# Reshaping a minibinder against starch synthase

The target is a starch synthase from Pseudomonadota, or possibly one domain of it: MGIYLIDAPHLYDRPGSPYHDTNQHAYPDNVLRFALLGWVGSEMASGLDPFWRPDVVHAHDWHAGLTPAYLAARGRPAKSVFTVHNLAYQGMFYSWHMNDIELPWSFYNMHGLEFNGQISFLKAGLYYADHITR

The starting minibinder has 82 residues: FRLHYISRHDVSNDEELAEILREIFEESGNGDPSFRLSDEELRELARFIREIMEERERNGRKPLDVLALIFAGFRGPVLYAY

A model of the two together, with the target as the first chain:
């Protein structure tokens, strides 16, 4: 048992909270800051560590909602579980961020991660996961 | 980005973990001598990590070989893999 620490100072070396700066404004790159979590999860499932691969990647809440989508885009090298804690938080980002998160544009539709003309991290987790829990 | 692995067996207390974190973030600088985290920030991150490990053990949930942290301030969202 152990912990992998994601070290991305260009995204995370900020003085505020995980979601907002010290003035309570959302960071302008939040879409990337949260997408990286799921990206790393999918990289681990695809052999980023040559000595270990997970059988299951388990994402909690909308912050990790792109995790199942990244796994799906890579041919599902591991099972995904998505746990919903609060349906009120949907993780909505403008559609042009599709170019930033490196998912296929084919995922941006009503049978994917698109909701009301935007990217929804929550919907991505719900739609692409192999299993959903509460 | 970089990944750093910290084994549960390498950590006996928060100060020991904070020293491991200091070394990791010094290496992350790669020729940049500036620290990004103060000693207090390192200890708070260490406490956060140990709380996660202890909660998992206390609840009898077994074992996470991977726990990913988004490091923004002292705490971030986590991802589990097993």
């Amino acid at each position: 048992m152990g912990i992998y620490l994601i070290d991305a100072p260009h995204l995370y070396d900020r003085p505020g909270s995980p979601y907002h700066d010290t003035n309570q404004h959302a960071y302008p790159d939040n879409v990337l800051r949260f997408a990286l979590l799921g990206w790393v999860g999918s990289e681990m499932a695809s052999g980023l560590d040559p000595f270990w691969r997970p059988d299951v990647v388990h994402a909690h809440d909308w912050h990790a909602g792109l995790t199942p989508a990244y796994l799906a885009a890579r041919g599902r090298p591991a099972k995904s579980v998505f746990t919903v804690h609060n349906l009120a938080y949907q993780g909505m980002f403008y559609s042009w961020h599709m170019n930033d998160i490196e998912l296929p544009w084919s995922f941006y539709n009503m049978h994917g991660l698109e909701f009301n003309g935007q990217i929804s991290f929550l919907k991505a987790g719900l739609y692409y996961a192999d299993h959903i829990t509460r | 980005f970089r990944l750093h692995y910290i084994s549960r067996h390498d950590v006996s207390n928060d100060e020991e973990l904070a020293e491991i974190l200091r070394e990791i973030f010094e290496e992350s600088g790669n020729g940049d001598p500036s620290f990004r985290l103060s000693d207090e920030e390192l200890r708070e991150l260490a406490r956060f990590i140990r709380e996660i490990m202890e909660e998992r053990e206390r609840n009898g949930r077994k074992p996470l070989d991977v726990l990913a942290l988004i490091f923004a301030g002292f705490r971030g969202p986590v991802l589990y893999a097993y």

The binder's first strand pairs with the target strand spanning G2 to D7, and its third with the one spanning D55 to H60. Its second strand reaches target Y4, Y12, L37 and W52. All structures and binding effects here are inferred by computation; none is observed experimentally.

Each round makes swaps in the reference, the best design so far, and is compared with it.

## Round 1: L3I/A81V

Problem: Binder L3, in the first strand, touches target Y4, I6, V40 and L48. Binder A81, in the third, meets target W52 and P54. What does L3I/A81V do?

Solution: Predicted binding is reduced, and the starting design stays. The variant cannot be placed reliably. Both new side chains branch beside the backbone, which may crowd these sites.

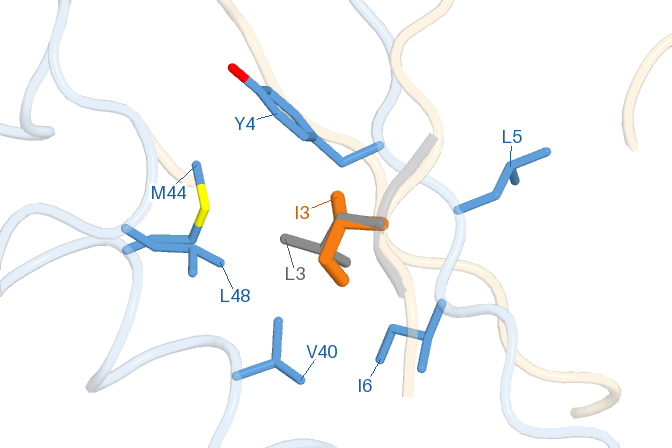
L3I is shown with the old side chain gray, the new one orange, and target residues including Y4, I6, V40 and L48 blue. The close-ups each come from a single predicted structure, whose polar contacts are dashed; the discussion ignores those that don't recur across predictions.

## Round 2: H9S/M53F

Problem: Binder loop residue H9 has no persistent target contact, while M53, in the second helix, touches target I3. How does H9S/M53F fare?

Solution: It is predicted to bind better and becomes the reference. S9 remains uninvolved, whereas F53 covers target M1, G2 and I3, and binder V66 gains a backbone hydrogen bond to target G2. The broader ring is the likelier contributor, though neither swap is tested alone.

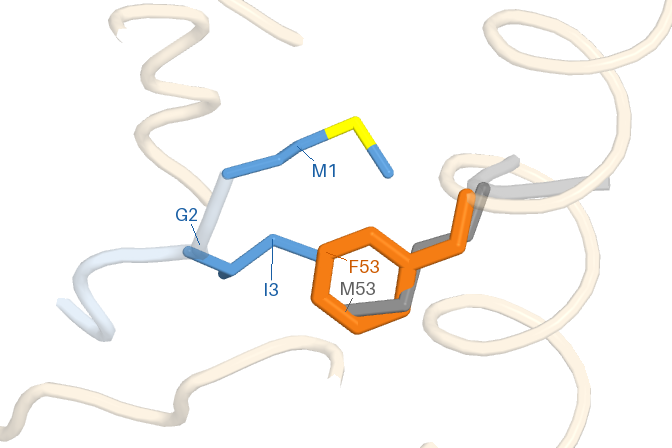
M53F is shown beside target M1, G2 and I3.

## Round 3: Y5N/A68R

Problem: Binder Y5 lies against target G2 and Y4. In the binder's second strand, A68 touches target I3 and pairs with the backbone of target Y4. What follows from Y5N/A68R?

Solution: Predicted affinity falls sharply, and the pair is dropped. No dependable complex emerges. Losing an aromatic ring or pushing a long, charged arginine among nonpolar residues could each be responsible.

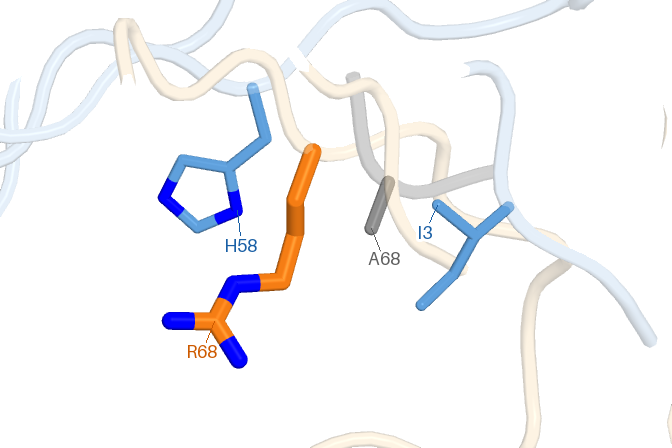
A68R is overlaid on the reference pose, near target I3 and H58.

## Round 4: F53Y/E57R

Problem: In the binder's second helix, F53 covers target M1, G2 and I3, and E57 touches target M1. How does F53Y/E57R compare?

Solution: It scores far below the reference, and its placement is uncertain. The added hydroxyl may be costly to bury, or the charge reversal may disturb the helix's surroundings.

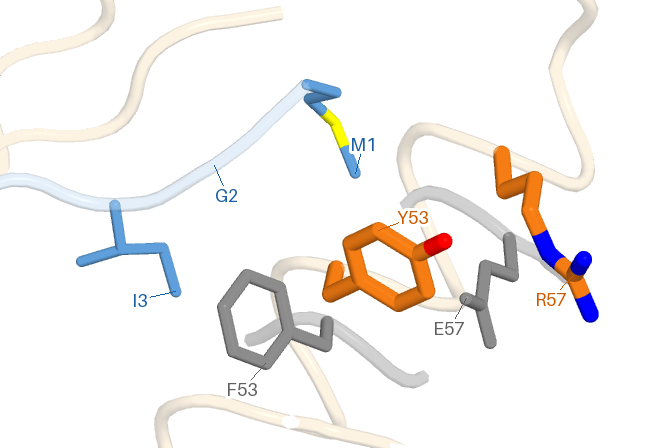
F53Y/E57R is shown with target M1, G2 and I3.

## Round 5: R8G/F71N

Problem: Binder R8 contacts target M1 and shares a backbone hydrogen bond with it. Binder F71, also in a loop, meets target Y12 and F34. What happens with R8G/F71N?

Solution: The variant is predicted to bind far worse and is discarded. Its binding geometry is unresolved. Glycine may loosen one loop, while asparagine removes aromatic surface from the other.

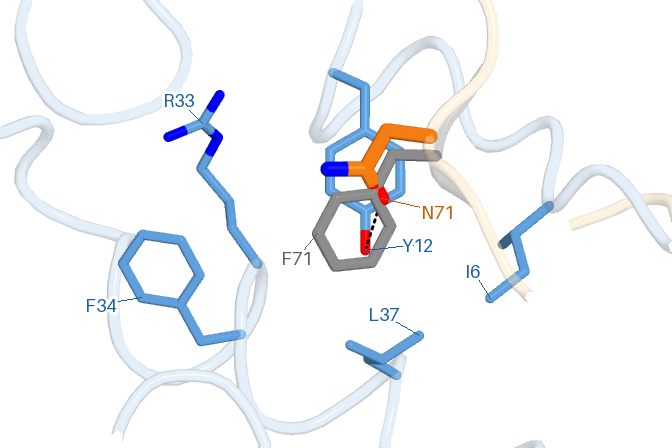
F71N is shown among target I6, Y12, R33, F34 and L37.

## Round 6: F74M/L79P

Problem: Binder loop residue F74 touches target Y12 and P18. In the binder's third strand, L79 nestles among target L37, V57, A59 and T67. What does F74M/L79P bring?

Solution: Predicted binding is greatly reduced, so the reference stands. The new contacts cannot be read reliably. Proline is the stronger suspect, since it lacks a backbone NH and usually disrupts strands.

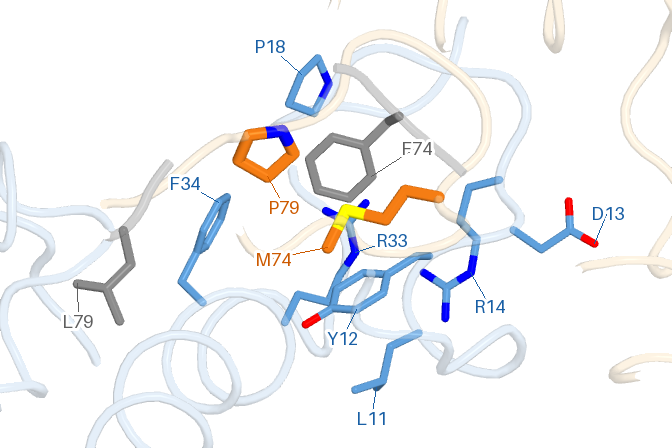
F74M/L79P is overlaid on the reference pose, with target residues including Y12, P18 and F34.

## Round 7: L69I/F74I

Problem: Binder L69, in the second strand, touches target I6 and L37, while binder F74 meets target Y12 and P18. Where does L69I/F74I land?

Solution: Predicted binding is essentially unchanged, and the swaps are not kept. I69 now touches target I3 and L5, and I74 has no lasting partner. The ring at 74 seems dispensable, unless the swaps offset each other.

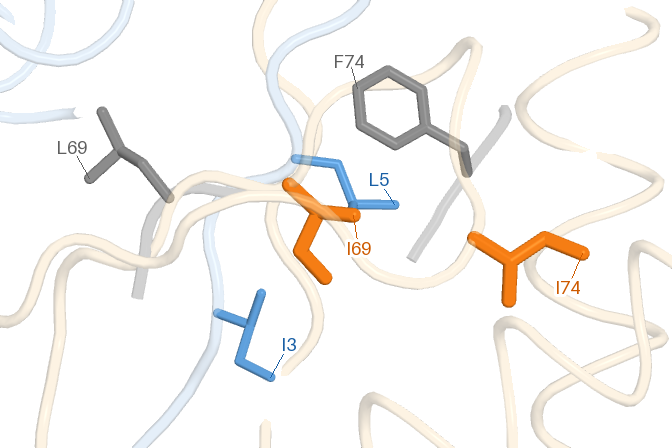
L69I/F74I is shown with target I3 and L5, the old binder overlaid on the new pose.

## Round 8: H4Y/A68V

Problem: Binder H4 touches target L5 and D7, pairing with the former's backbone and hydrogen bonding to the latter. Binder A68 meets target I3 and pairs with target Y4. What does H4Y/A68V do?

Solution: Predicted affinity rises greatly, making this the reference. Binder Y4 keeps the backbone pairing and rests against target D7 without the hydrogen bond. V68 contacts target Y4, I6 and M44, and binder D65 gains a backbone bond to target G2. Valine plausibly fills a nonpolar space unsuited to arginine, although tyrosine may share the credit.

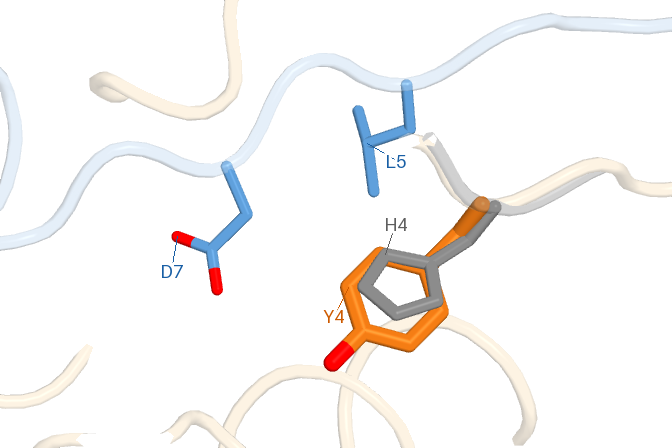
H4Y is shown beside target L5 and D7.

## Round 9: R8G/Y82F

Problem: Binder R8 pairs with target M1. The binder's last residue, Y82, pairs with target D55 and V56, touches V56 and H58, and hydrogen bonds to H58. How does R8G/Y82F fare?

Solution: It is far inferior by the score and is set aside. No trustworthy arrangement is found. Losing the tyrosine hydroxyl may cost the bond to target H58, but R8G, shared with round 5, could also explain the drop.

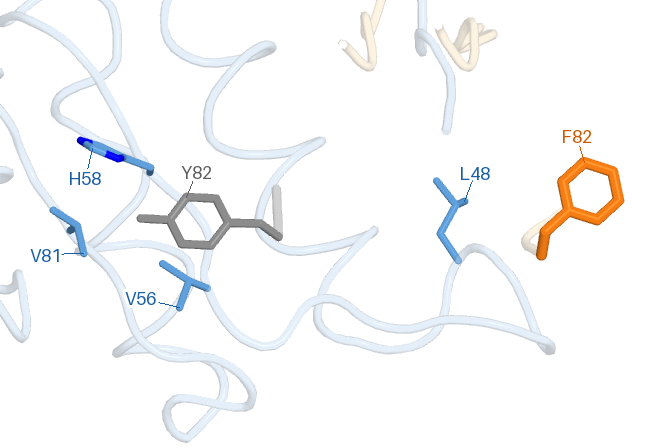
Y82F is overlaid on the reference pose, with target L48, V56, H58 and V81.

## Round 10: L64G/I70W

Problem: Binder loop residue L64 grazes target M1, while I70, in the second strand, contacts target Y12 and L37. What comes of L64G/I70W?

Solution: Predicted affinity falls steeply, and neither swap is kept. The binder shifts, with G64 just brushing target M1 and W52, and W70 skimming target L5 and I6. Tryptophan is probably too bulky for isoleucine's place, though glycine's flexibility may contribute.

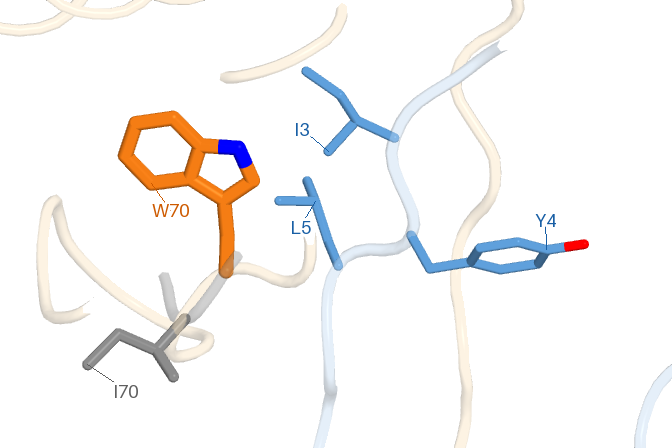
I70W is shown with target I3, Y4 and L5, the old binder overlaid on the new pose.

## Round 11: L67K/I70M

Problem: In the binder's second strand, L67 makes backbone bonds to target G2 and Y4, and I70 touches target Y12 and L37. How does L67K/I70M compare?

Solution: It is predicted to bind far worse than the reference. K67 lies against target Y4 and W52. M70 touches target I3 and L5 and pairs with target Y4 and I6. The strand appears to slip along its partner, taking position 70 away from its former contacts, as in round 10.

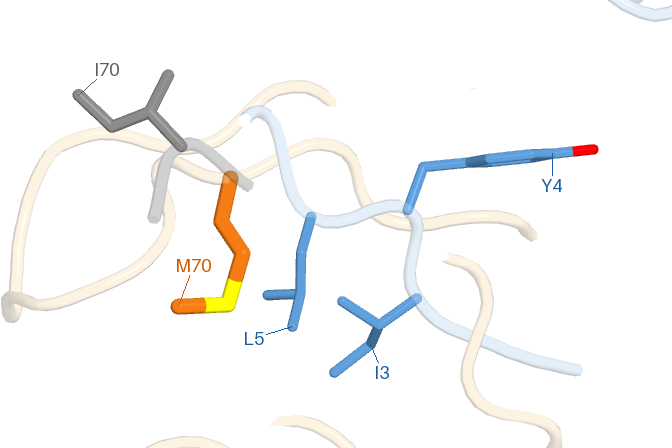
I70M is shown with target I3, Y4 and L5, the old binder overlaid on the new pose.

## Round 12: F25Q/A72G

Problem: Binder F25, in the first helix, only brushes target D13. Binder loop residue A72 touches target Y12 and P18. What follows from F25Q/A72G?

Solution: It scores about level with the reference, which stays. Neither new residue holds a target contact, but binder F74 now reaches target P18, perhaps compensating for the lost methyl group.

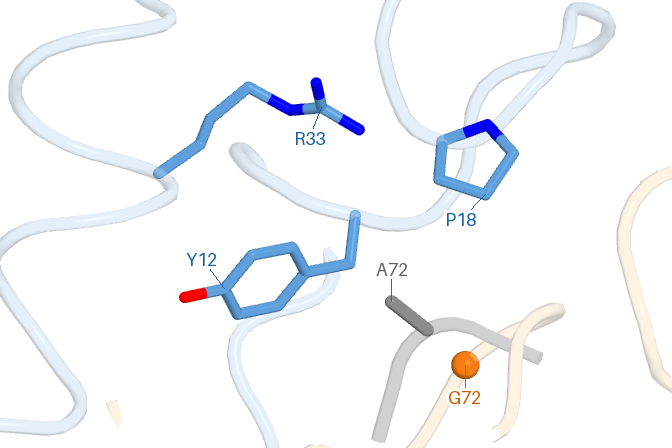
A72G is shown near target Y12, P18 and R33.

## Round 13: N30G/G76V

Problem: In the binder's loops, N30 touches target P9, and G76 grazes target P18 and Y19. What does N30G/G76V bring?

Solution: Predicted binding is improved, and both swaps carry forward. G30 gives up its contact, V76 settles against target P18, and binder L17 now reaches target I3. Valine's nonpolar contact may help, or glycine may ease a turn; the pair does not separate these effects.

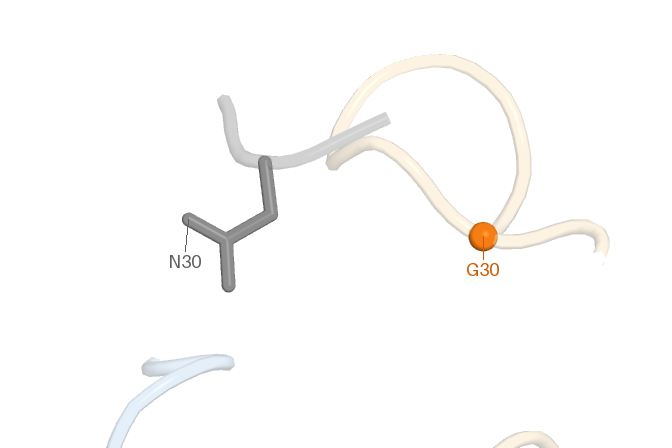
N30G is shown with the old binder overlaid on the new pose and no target residue near enough to draw.

## Round 14: L17I/L79F

Problem: Binder L17, in the first helix, touches target I3, and binder L79 sits among target L37, A59 and T67. Where does L17I/L79F land?

Solution: It scores far below the reference and is dropped. The binder shifts and I17 loses contact. F79 moves to target Y4, I6 and V40, pairing with that tyrosine's backbone. This suggests that the ring does not fit leucine's pocket.

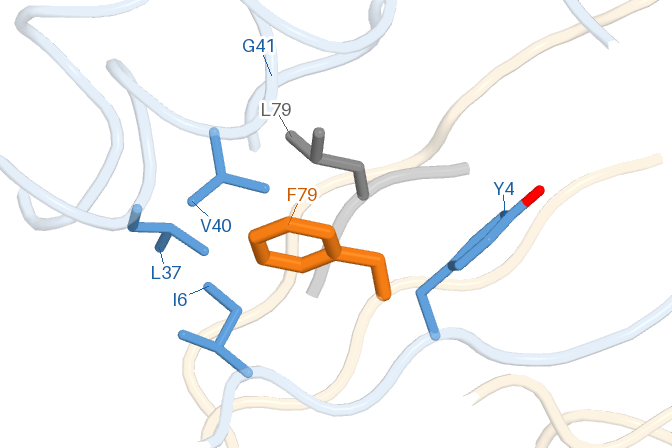
L79F is shown with target Y4, I6, L37, V40 and G41, the old binder overlaid on the new pose.

## Round 15: V66L/A72E

Problem: Binder V66, in the second strand, contacts target Y4, M44 and W52. Binder A72 meets target Y12 and P18. What happens with V66L/A72E?

Solution: Predicted binding is much reduced, leaving the reference in place. The complex cannot be modelled with confidence. Since glycine appears tolerated at 72, glutamate's bulk or charge may be the trouble, or leucine may overfill position 66.

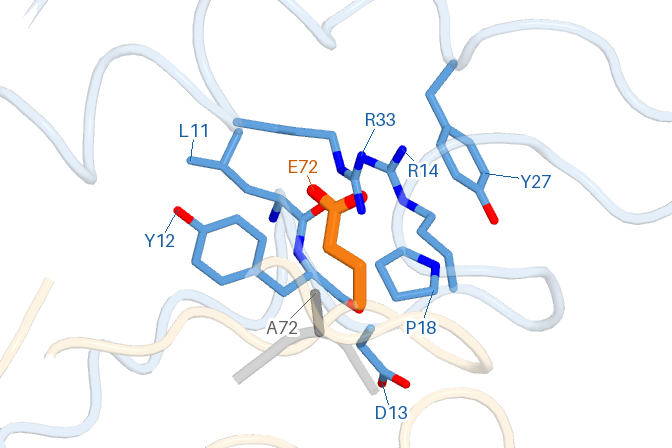
A72E is overlaid on the reference pose, with target residues including Y12, D13, P18 and R33.

## Round 16: F71N/Y80R

Problem: Binder F71 now touches target L5 and D7 and pairs with target I6. Binder Y80 pairs with target H58 and lies against it and H60. How does F71N/Y80R fare?

Solution: Predicted affinity falls heavily, and the pair is discarded. No reliable placement results. Both swaps trade rings for polar side chains, probably weakening packing; F71N also features in round 5, but is never tested alone.

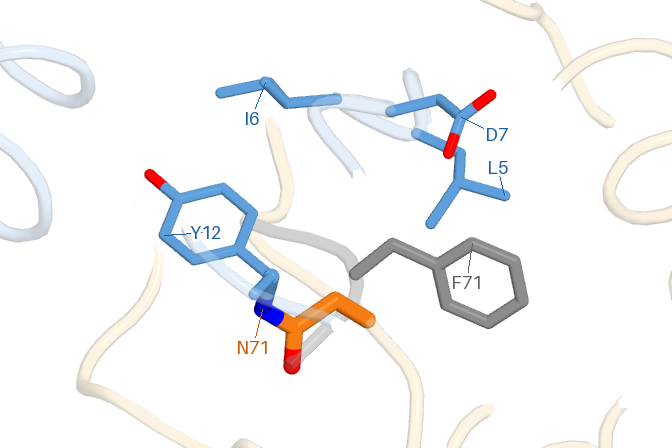
F71N is shown with target L5, I6, D7 and Y12.

## The resulting design

The best design comes from round 13, carries H4Y/H9S/N30G/M53F/A68V/G76V, and is predicted to bind far better than the start.

Its sequence is: FRLYYISRSDVSNDEELAEILREIFEESGGGDPSFRLSDEELRELARFIREIFEERERNGRKPLDVLVLIFAGFRVPVLYAY

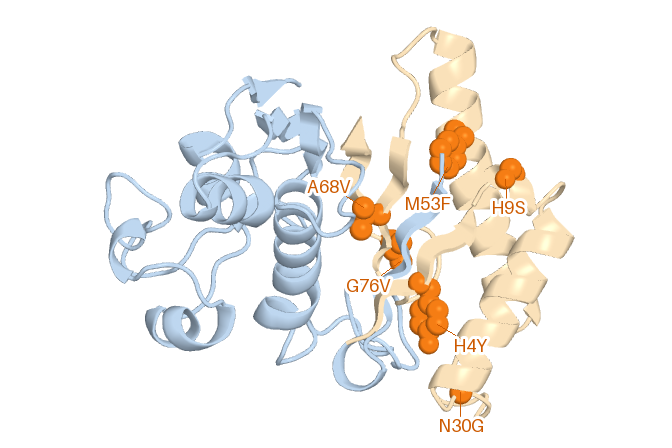
The final complex shows the target in pale blue, the binder in pale orange, and side chains changed from the start as orange spheres.

## What does this target want from a binder?

The predictions favor strand pairing supported by closely fitted nonpolar side chains. The binder's first and second strands make backbone bonds along target M1 to D7, and its third bonds to target D55, V56 and H58.

Modest aliphatic residues suit the hydrophobic surface: binder L3 against target V40 and L48, binder V66, V68 and A81 around target M44, and binder I70 and L79 beside target L37. The favored design has aromatic rings at binder positions 4, 5, 71, 80 and 82, and valine at 76 against target P18. It also retains R8 and F53, although F53 has no steady contact in the final model. Binder positions 25 and 74 appear more forgiving.

The predictions argue against charge at binder positions 67, 68 and 72, longer or bulkier residues at 70, proline or phenylalanine at 79, glycine at 8, and polar replacements for the rings at 5, 71 and 80. Because every swap is tested with a partner, each of these preferences remains an inference.